Student: The target is elongation factor P from Bacteria candidate phyla: MPTITTSDFKKGVALLWKNEPFVITDFQKVNPGKGTAFTRTKIKNCQTGKVLEITFKSGEQVETADLQKKRAQYLYEEPDNYNFMEQDSYEQVSIPKDVIGEQGKFLKEDLEVYVLYYNSNPISIDLPPKATYKVTEAPDAVRGDTSTTATKYITLENGLQIQAPLFIKEGDAVRVNTETGEYVERTTDG

The starting minibinder is: MPPRSVVKNLSRRDRRMFRRLYRELRRIDRRGGNDVDAAVRELRKVAKATRNSDVRFLAYFLIFWLRPRGIPIDALAEVILRNLNN

This is the structural model for those sequences.
């Protein structure tokens, strides 16, 4: 892959660092009154999510990583893979479950995600930060038996169970934070 | 036409499912009203029952292609028929 210098740094630029793909999440150019200018850079590993802070000398050449992000729709699950359709090409993308990890519990039919490719291989997905789900099970709260609790467990259309307010009923639509798994709100579109 | 509309080497079981699907799509079409929900239900039955990942992908592709574009049900039936005639 071609190289860039610190003058080309922007948030979202993909770098190859120690043979792993990273993305710049923050950087600060520092021009001391003495010595060589440098750039204090935060980079995030695209596969592990670990954040590193690396200081580059001004003008230092850094290799870029071949990252592409493409929109896709989730279709269905198989024993070892989740299957998606790329939105623009209509091509099938099968992504191993170990790549998707814990994000898999938020997938539902027709959910739009971004697939991150490194060297043409899918290495992660980006879920929308919040997604809407229909509630398929919501037990009625019996007055007095949970009087100190403001929540109950409900089941969503994809099988995920979350805690939600007592007023949520079967058939409602709820927004869920896909980073935390927490209930956000009931939607009026439900 | 959608780019992945023909599945190679349909099994005998998948051919039976496609014959059933074609007949049901024709019935839904003849009833009128472009009953997309009924067509989607029939496509889902195939997607869930098949052991062939290409058939499963085609069924889901047709579901997601049909809904936003208002594709006529008889056009869907023709896609299924094309697969039967291979």

Every structure and outcome here is a prediction, with no experimental measurement behind it.

The first step is F57S. The binder's Phe57, in helix 3, rests against target Leu75, Met85 and Gln92. Is binding lower or higher afterward?

Tutor: Lower, by prediction, so the starting design remains the incumbent, our best so far. The variant cannot be placed reliably on the target. Serine is probably too small to cover that largely nonpolar patch.

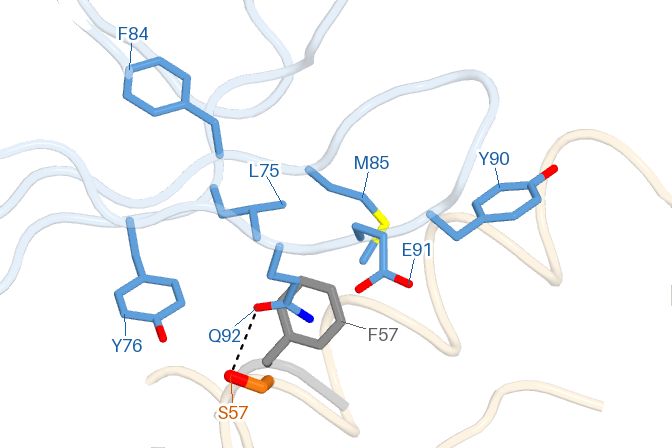
F57S is shown with the old side chain gray, the new one orange and target residues, including Leu75, Met85 and Gln92, blue. The close-ups each come from a single predicted structure, whose polar contacts are dashed; the description keeps to bonds found in a majority of the models.

Student: Ser53, in binder helix 3, grazes target Tyr76 and Glu78. Can I order S53Y without worrying about losing binding?

Tutor: Yes, predicted binding holds steady. Tyrosine lies against target Tyr76, Glu78 and Pro79, with a backbone hydrogen bond to Tyr76, and binder Arg69 settles against target Tyr90. The added contacts bring no evident benefit, so the incumbent stays.

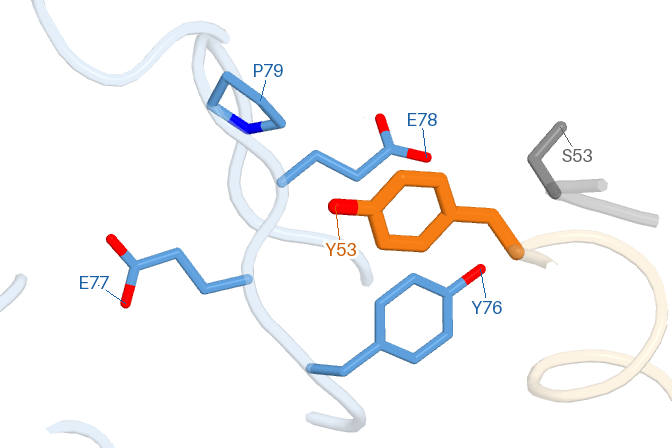
S53Y is shown beside target Tyr76, Glu78 and Pro79.

Student: The binder's loop residue Pro3 touches target Tyr90, while its Val40 in helix 2 and Gly70 in a loop make no lasting contact. Does P3R/V40A/G70R reduce affinity?

Tutor: No, computed affinity seems steady, and the set is not kept. Arg3 only brushes target Glu91, while binder Lys48 gains a salt bridge to target Glu109. Small losses and gains may cancel.

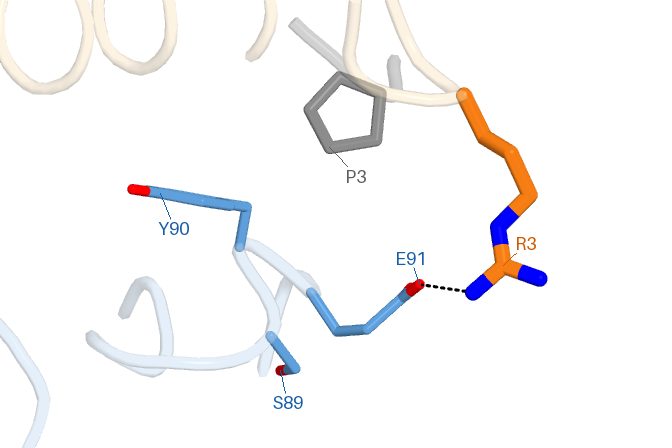
P3R is shown near target Ser89, Tyr90 and Glu91.

Student: Suppose F57K were introduced, replacing the ring that meets target Leu75, Met85 and Gln92. What would happen?

Tutor: Little change is predicted, so Phe57 stays. Lysine retains contact with Gln92 and adds a backbone hydrogen bond to it. Target Glu109 gains a salt bridge from binder Lys48 but loses its hydrogen bond from binder Tyr60. Lysine's long chain may replace the ring better than serine can.

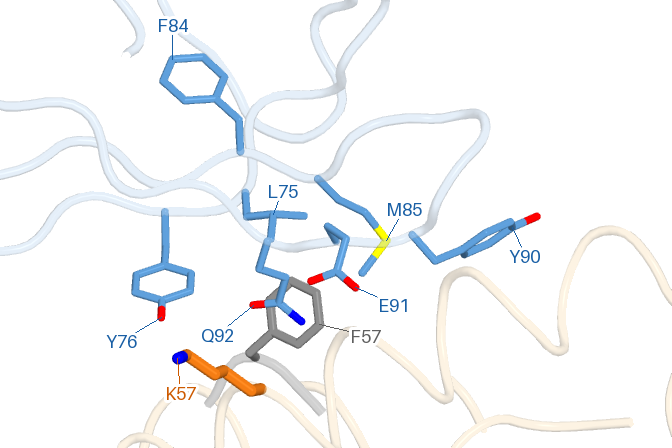
F57K is shown with target Leu75, Met85 and Gln92.

Student: Arg44, in binder helix 2, forms a salt bridge with target Glu109. Should R44K go into the affinity-maturation round?

Tutor: Optional; modelled binding seems unaffected, and Arg44 stays. Keeping the positive charge may suffice, but the variant's placement is too uncertain to say whether the bridge survives.

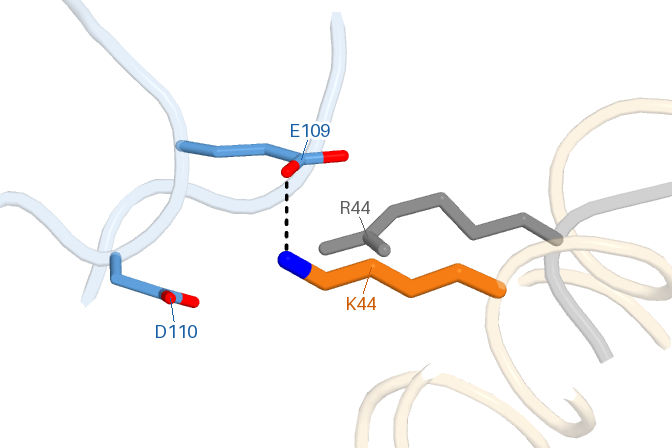
R44K is shown near target Glu109 and Asp110.

Student: Phe61, in binder helix 3, sits against target Met85 and Tyr90. Choose one label for F61A: beneficial, detrimental, or neutral.

Tutor: Beneficial in the prediction, making this the incumbent. Alanine hardly reaches Met85, binder Tyr60 loses its hydrogen bond to target Glu109, and binder Phe64 leaves target Leu75 and Asp110. These losses do not explain the gain, though the bulky ring may have crowded the interface.

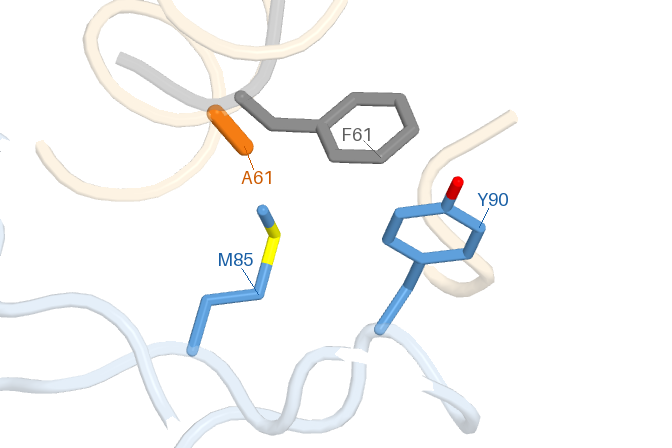
F61A is shown beside target Met85 and Tyr90.

Student: Trp65, on the same binder helix, has no stable target contact. Is binding lower or higher after W65F?

Tutor: Predicted binding is much higher, and the mutation joins F61A in the incumbent. Phe65 nestles against target Met85 and Tyr90, the pair that binder Phe61 once covered. The smaller ring probably fits where tryptophan could not. Whether it needs the room left by F61A is untested.

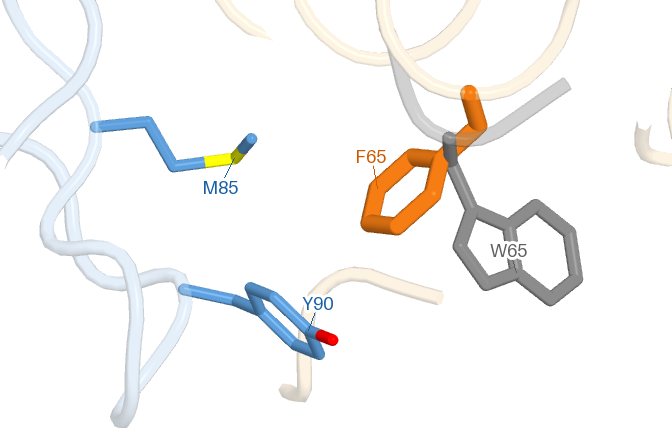
W65F is shown with target Met85 and Tyr90.

Student: Arg56, in binder helix 3, now lies along target Tyr76 and forms a salt bridge with Glu78. Can I order R56S without risking binding?

Tutor: No, binding is expected to drop sharply, so Arg56 stays. Serine only skims Tyr76 and loses the bridge, suggesting that this site needs reach, positive charge or both.

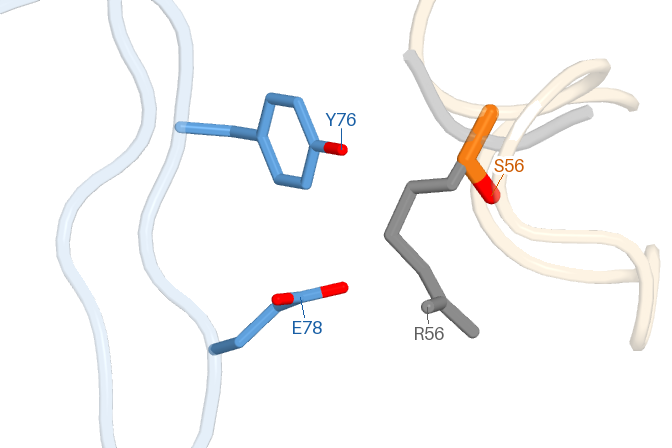
R56S is shown beside target Tyr76 and Glu78.

Student: In binder helix 3, Ser53 grazes target Tyr76 and Glu78, Arg67 has no regular partner, and Arg69 leans on target Tyr90 and hydrogen-bonds to it. Does S53V/R67H/R69M reduce affinity?

Tutor: Yes, computed affinity falls greatly, and the incumbent stands. Val53 still grazes the same pair, while His67 and Met69 just brush target Asp110 and Tyr90, respectively. Binder Phe57 also loses contact with target Tyr76. Losing the hold on Tyr90 may matter, but no single mutation can be blamed.

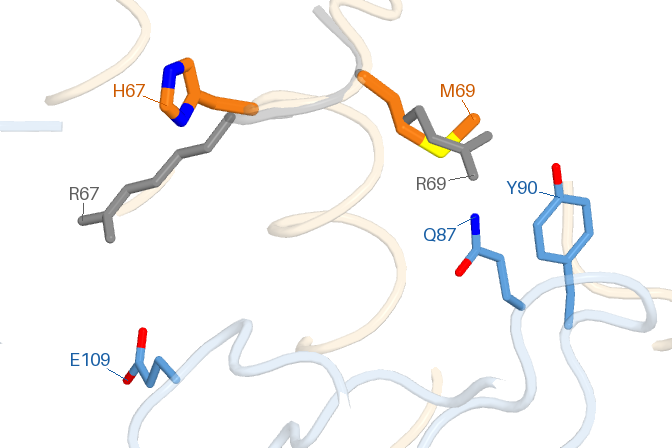
R69M and R67H are shown with target Gln87, Tyr90 and Glu109.

Student: Tyr60, in binder helix 3, contacts target Leu75 and Tyr76. Suppose Y60H were introduced. What would happen to binding?

Tutor: It is predicted to improve, and His60 is carried forward. Histidine keeps both contacts, and binder Phe64 regains target Leu75. A smaller ring may let its neighbor settle closer.

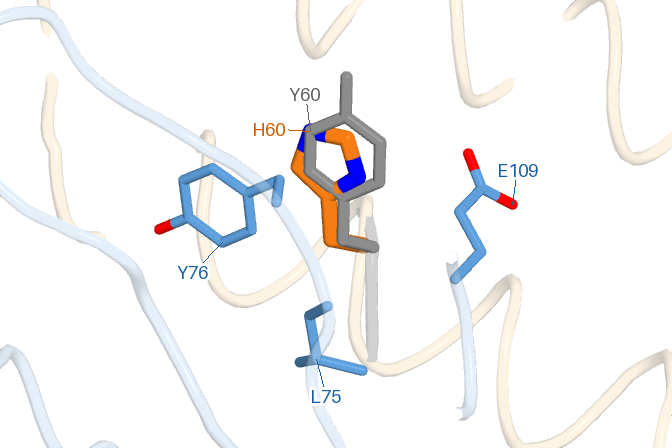
Y60H is shown near target Leu75, Tyr76 and Glu109.

Student: Binder Arg56 presses against target Tyr76 and Glu78, pairing with the latter's charge. Should R56W go into the maturation round?

Tutor: No; it severely undermines predicted binding and is dropped. No dependable bound arrangement emerges, so its contacts are unknown. With serine and tryptophan both faring badly, the missing positive charge is a plausible common cause.

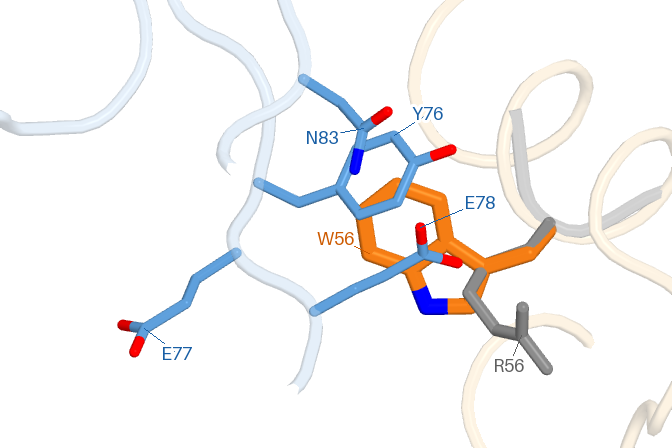
R56W is overlaid on the earlier design's pose, near target Tyr76 and Glu78.

Student: Phe64, in binder helix 3, touches target Gln73, Leu75, Met85 and Asp110. Is F64R beneficial, detrimental, or neutral?

Tutor: Strongly detrimental in the model, so Phe64 stays. Arginine keeps only Met85, and binder Phe57 loses both its packing and its backbone hydrogen bond with target Tyr76. Despite the nearby aspartate, this spot appears to prefer a nonpolar ring to a positive charge.

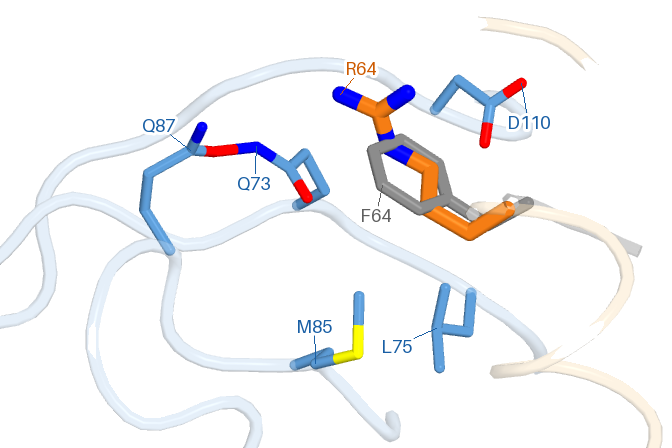
F64R is shown with target Gln73, Leu75, Met85 and Asp110.

Student: Asp74, in binder helix 4, makes no sustained target contact. Is binding lower or higher after D74S?

Tutor: Neither; the prediction is essentially the same, and the incumbent is unchanged. Serine does not engage the target either, which probably explains it.

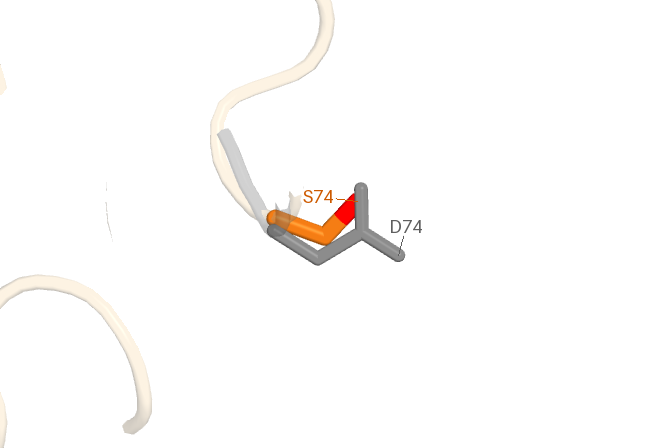
D74S is shown with no target residue close enough to draw.

Student: Val40 and Ala47, in binder helix 2, lack steady target contacts, while Pro68 in helix 3 meets target Asp110. Can I order V40A/A47G/P68V without worrying about binding?

Tutor: Yes, binding is expected to improve, and all three enter the incumbent. Val68 still meets Asp110, and the other two remain uninvolved, so the contacts offer no explanation. Replacing proline restores a backbone NH and could ease helix 3, but this step does not isolate that effect.

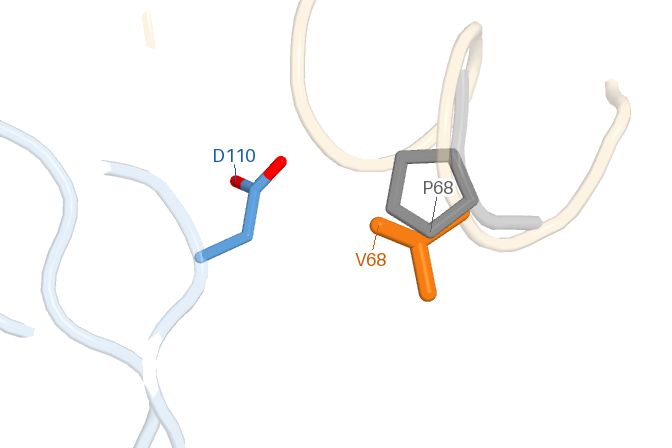
P68V is shown beside target Asp110.

Student: The binder's loop residue Arg4 forms a salt bridge with target Glu91. Does R4H reduce affinity?

Tutor: No, predicted affinity seems steady, and Arg4 is retained. Histidine hydrogen-bonds to Glu91, so one polar contact may substitute for another here.

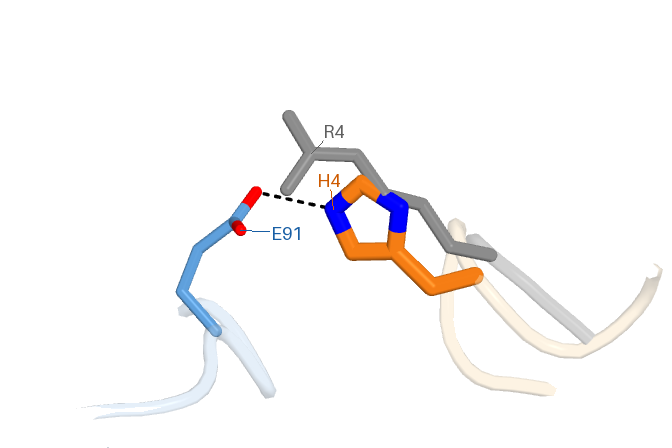
R4H is shown beside target Glu91.

Student: Binder His60 rests on target Leu75 and Tyr76. Suppose H60M were introduced. What would happen?

Tutor: Modelled binding would weaken greatly, so His60 stays. Methionine holds Tyr76 but loses Leu75. Binder Arg4 also loses its bridge to target Glu91, and binder Arg56 its packing against target Glu78. A flat ring, which tyrosine and histidine share, may seat the helix better than a flexible chain.

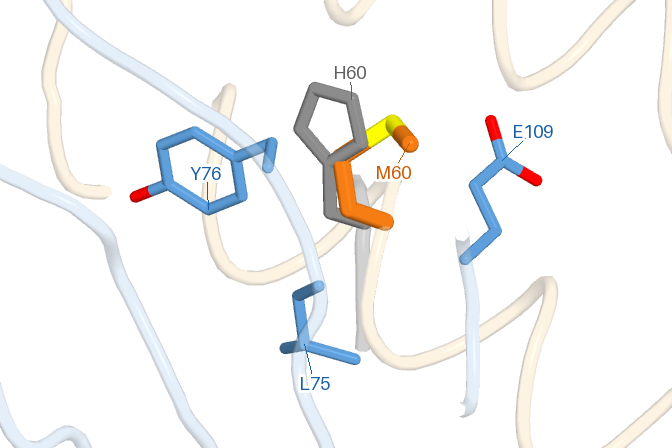
H60M is shown near target Leu75, Tyr76 and Glu109.

Student: Binder Phe57 now spans target Leu75, Tyr76, Met85 and Gln92. Should F57N go into the maturation round?

Tutor: No; predicted binding suffers badly, and Phe57 stays. The variant has no trustworthy pose. Like serine, asparagine is short and polar, whereas lysine, tolerated in the starting design, has a long hydrocarbon stretch. Reach and nonpolar surface therefore seem to matter.

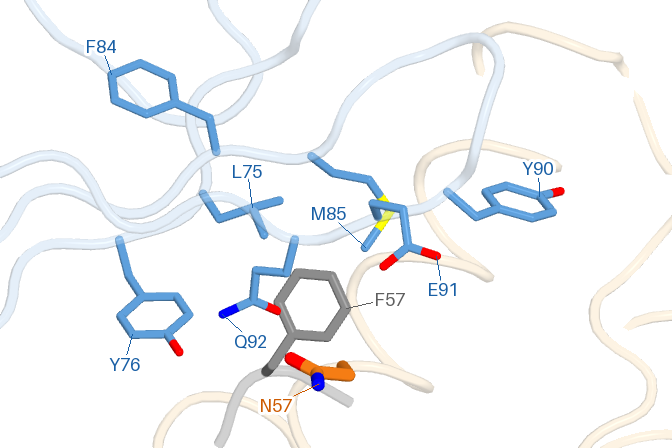
F57N is shown with target Leu75, Tyr76, Met85 and Gln92.

Student: Which design is best overall?

Tutor: The incumbent carrying V40A/A47G/Y60H/F61A/W65F/P68V. It is predicted to bind far better than the start, with a confidently modelled interface. Its sequence is: MPPRSVVKNLSRRDRRMFRRLYRELRRIDRRGGNDVDAAARELRKVGKATRNSDVRFLAHALIFFLRVRGIPIDALAEVILRNLNN

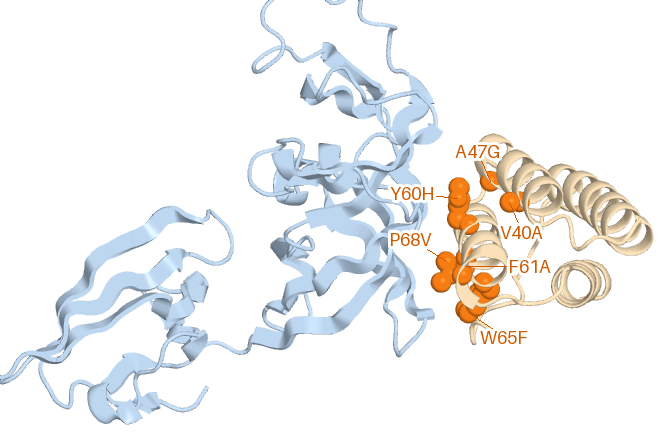
The final complex is shown with the target pale blue, the binder pale orange and side chains that differ from the start as orange spheres.

Student: What does this target want from a binder?

Tutor: The predictions favor a helix that lays rings across the target's strand residues Leu75, Tyr76, Met85 and Tyr90. Binder Phe57 and Phe64 share Leu75 and Met85, His60 covers Leu75 and Tyr76, and Phe65 covers Met85 and Tyr90. Fit seems to count for more than bulk, since the binder does better with histidine than tyrosine at 60, alanine than phenylalanine at 61, and phenylalanine than tryptophan at 65.

Around that core, they favor binder Arg56 paired with target Glu78. Binder Arg4 and Arg44 pair with target Glu91 and Glu109, but tolerate histidine and lysine, respectively. Binder Val68, against target Asp110, has support only as part of a group of mutations.

In the binder, the predictions argue against short polar residues at 57, losing the charge at 56, methionine at 60, arginine at 64 and the combination S53V/R67H/R69M.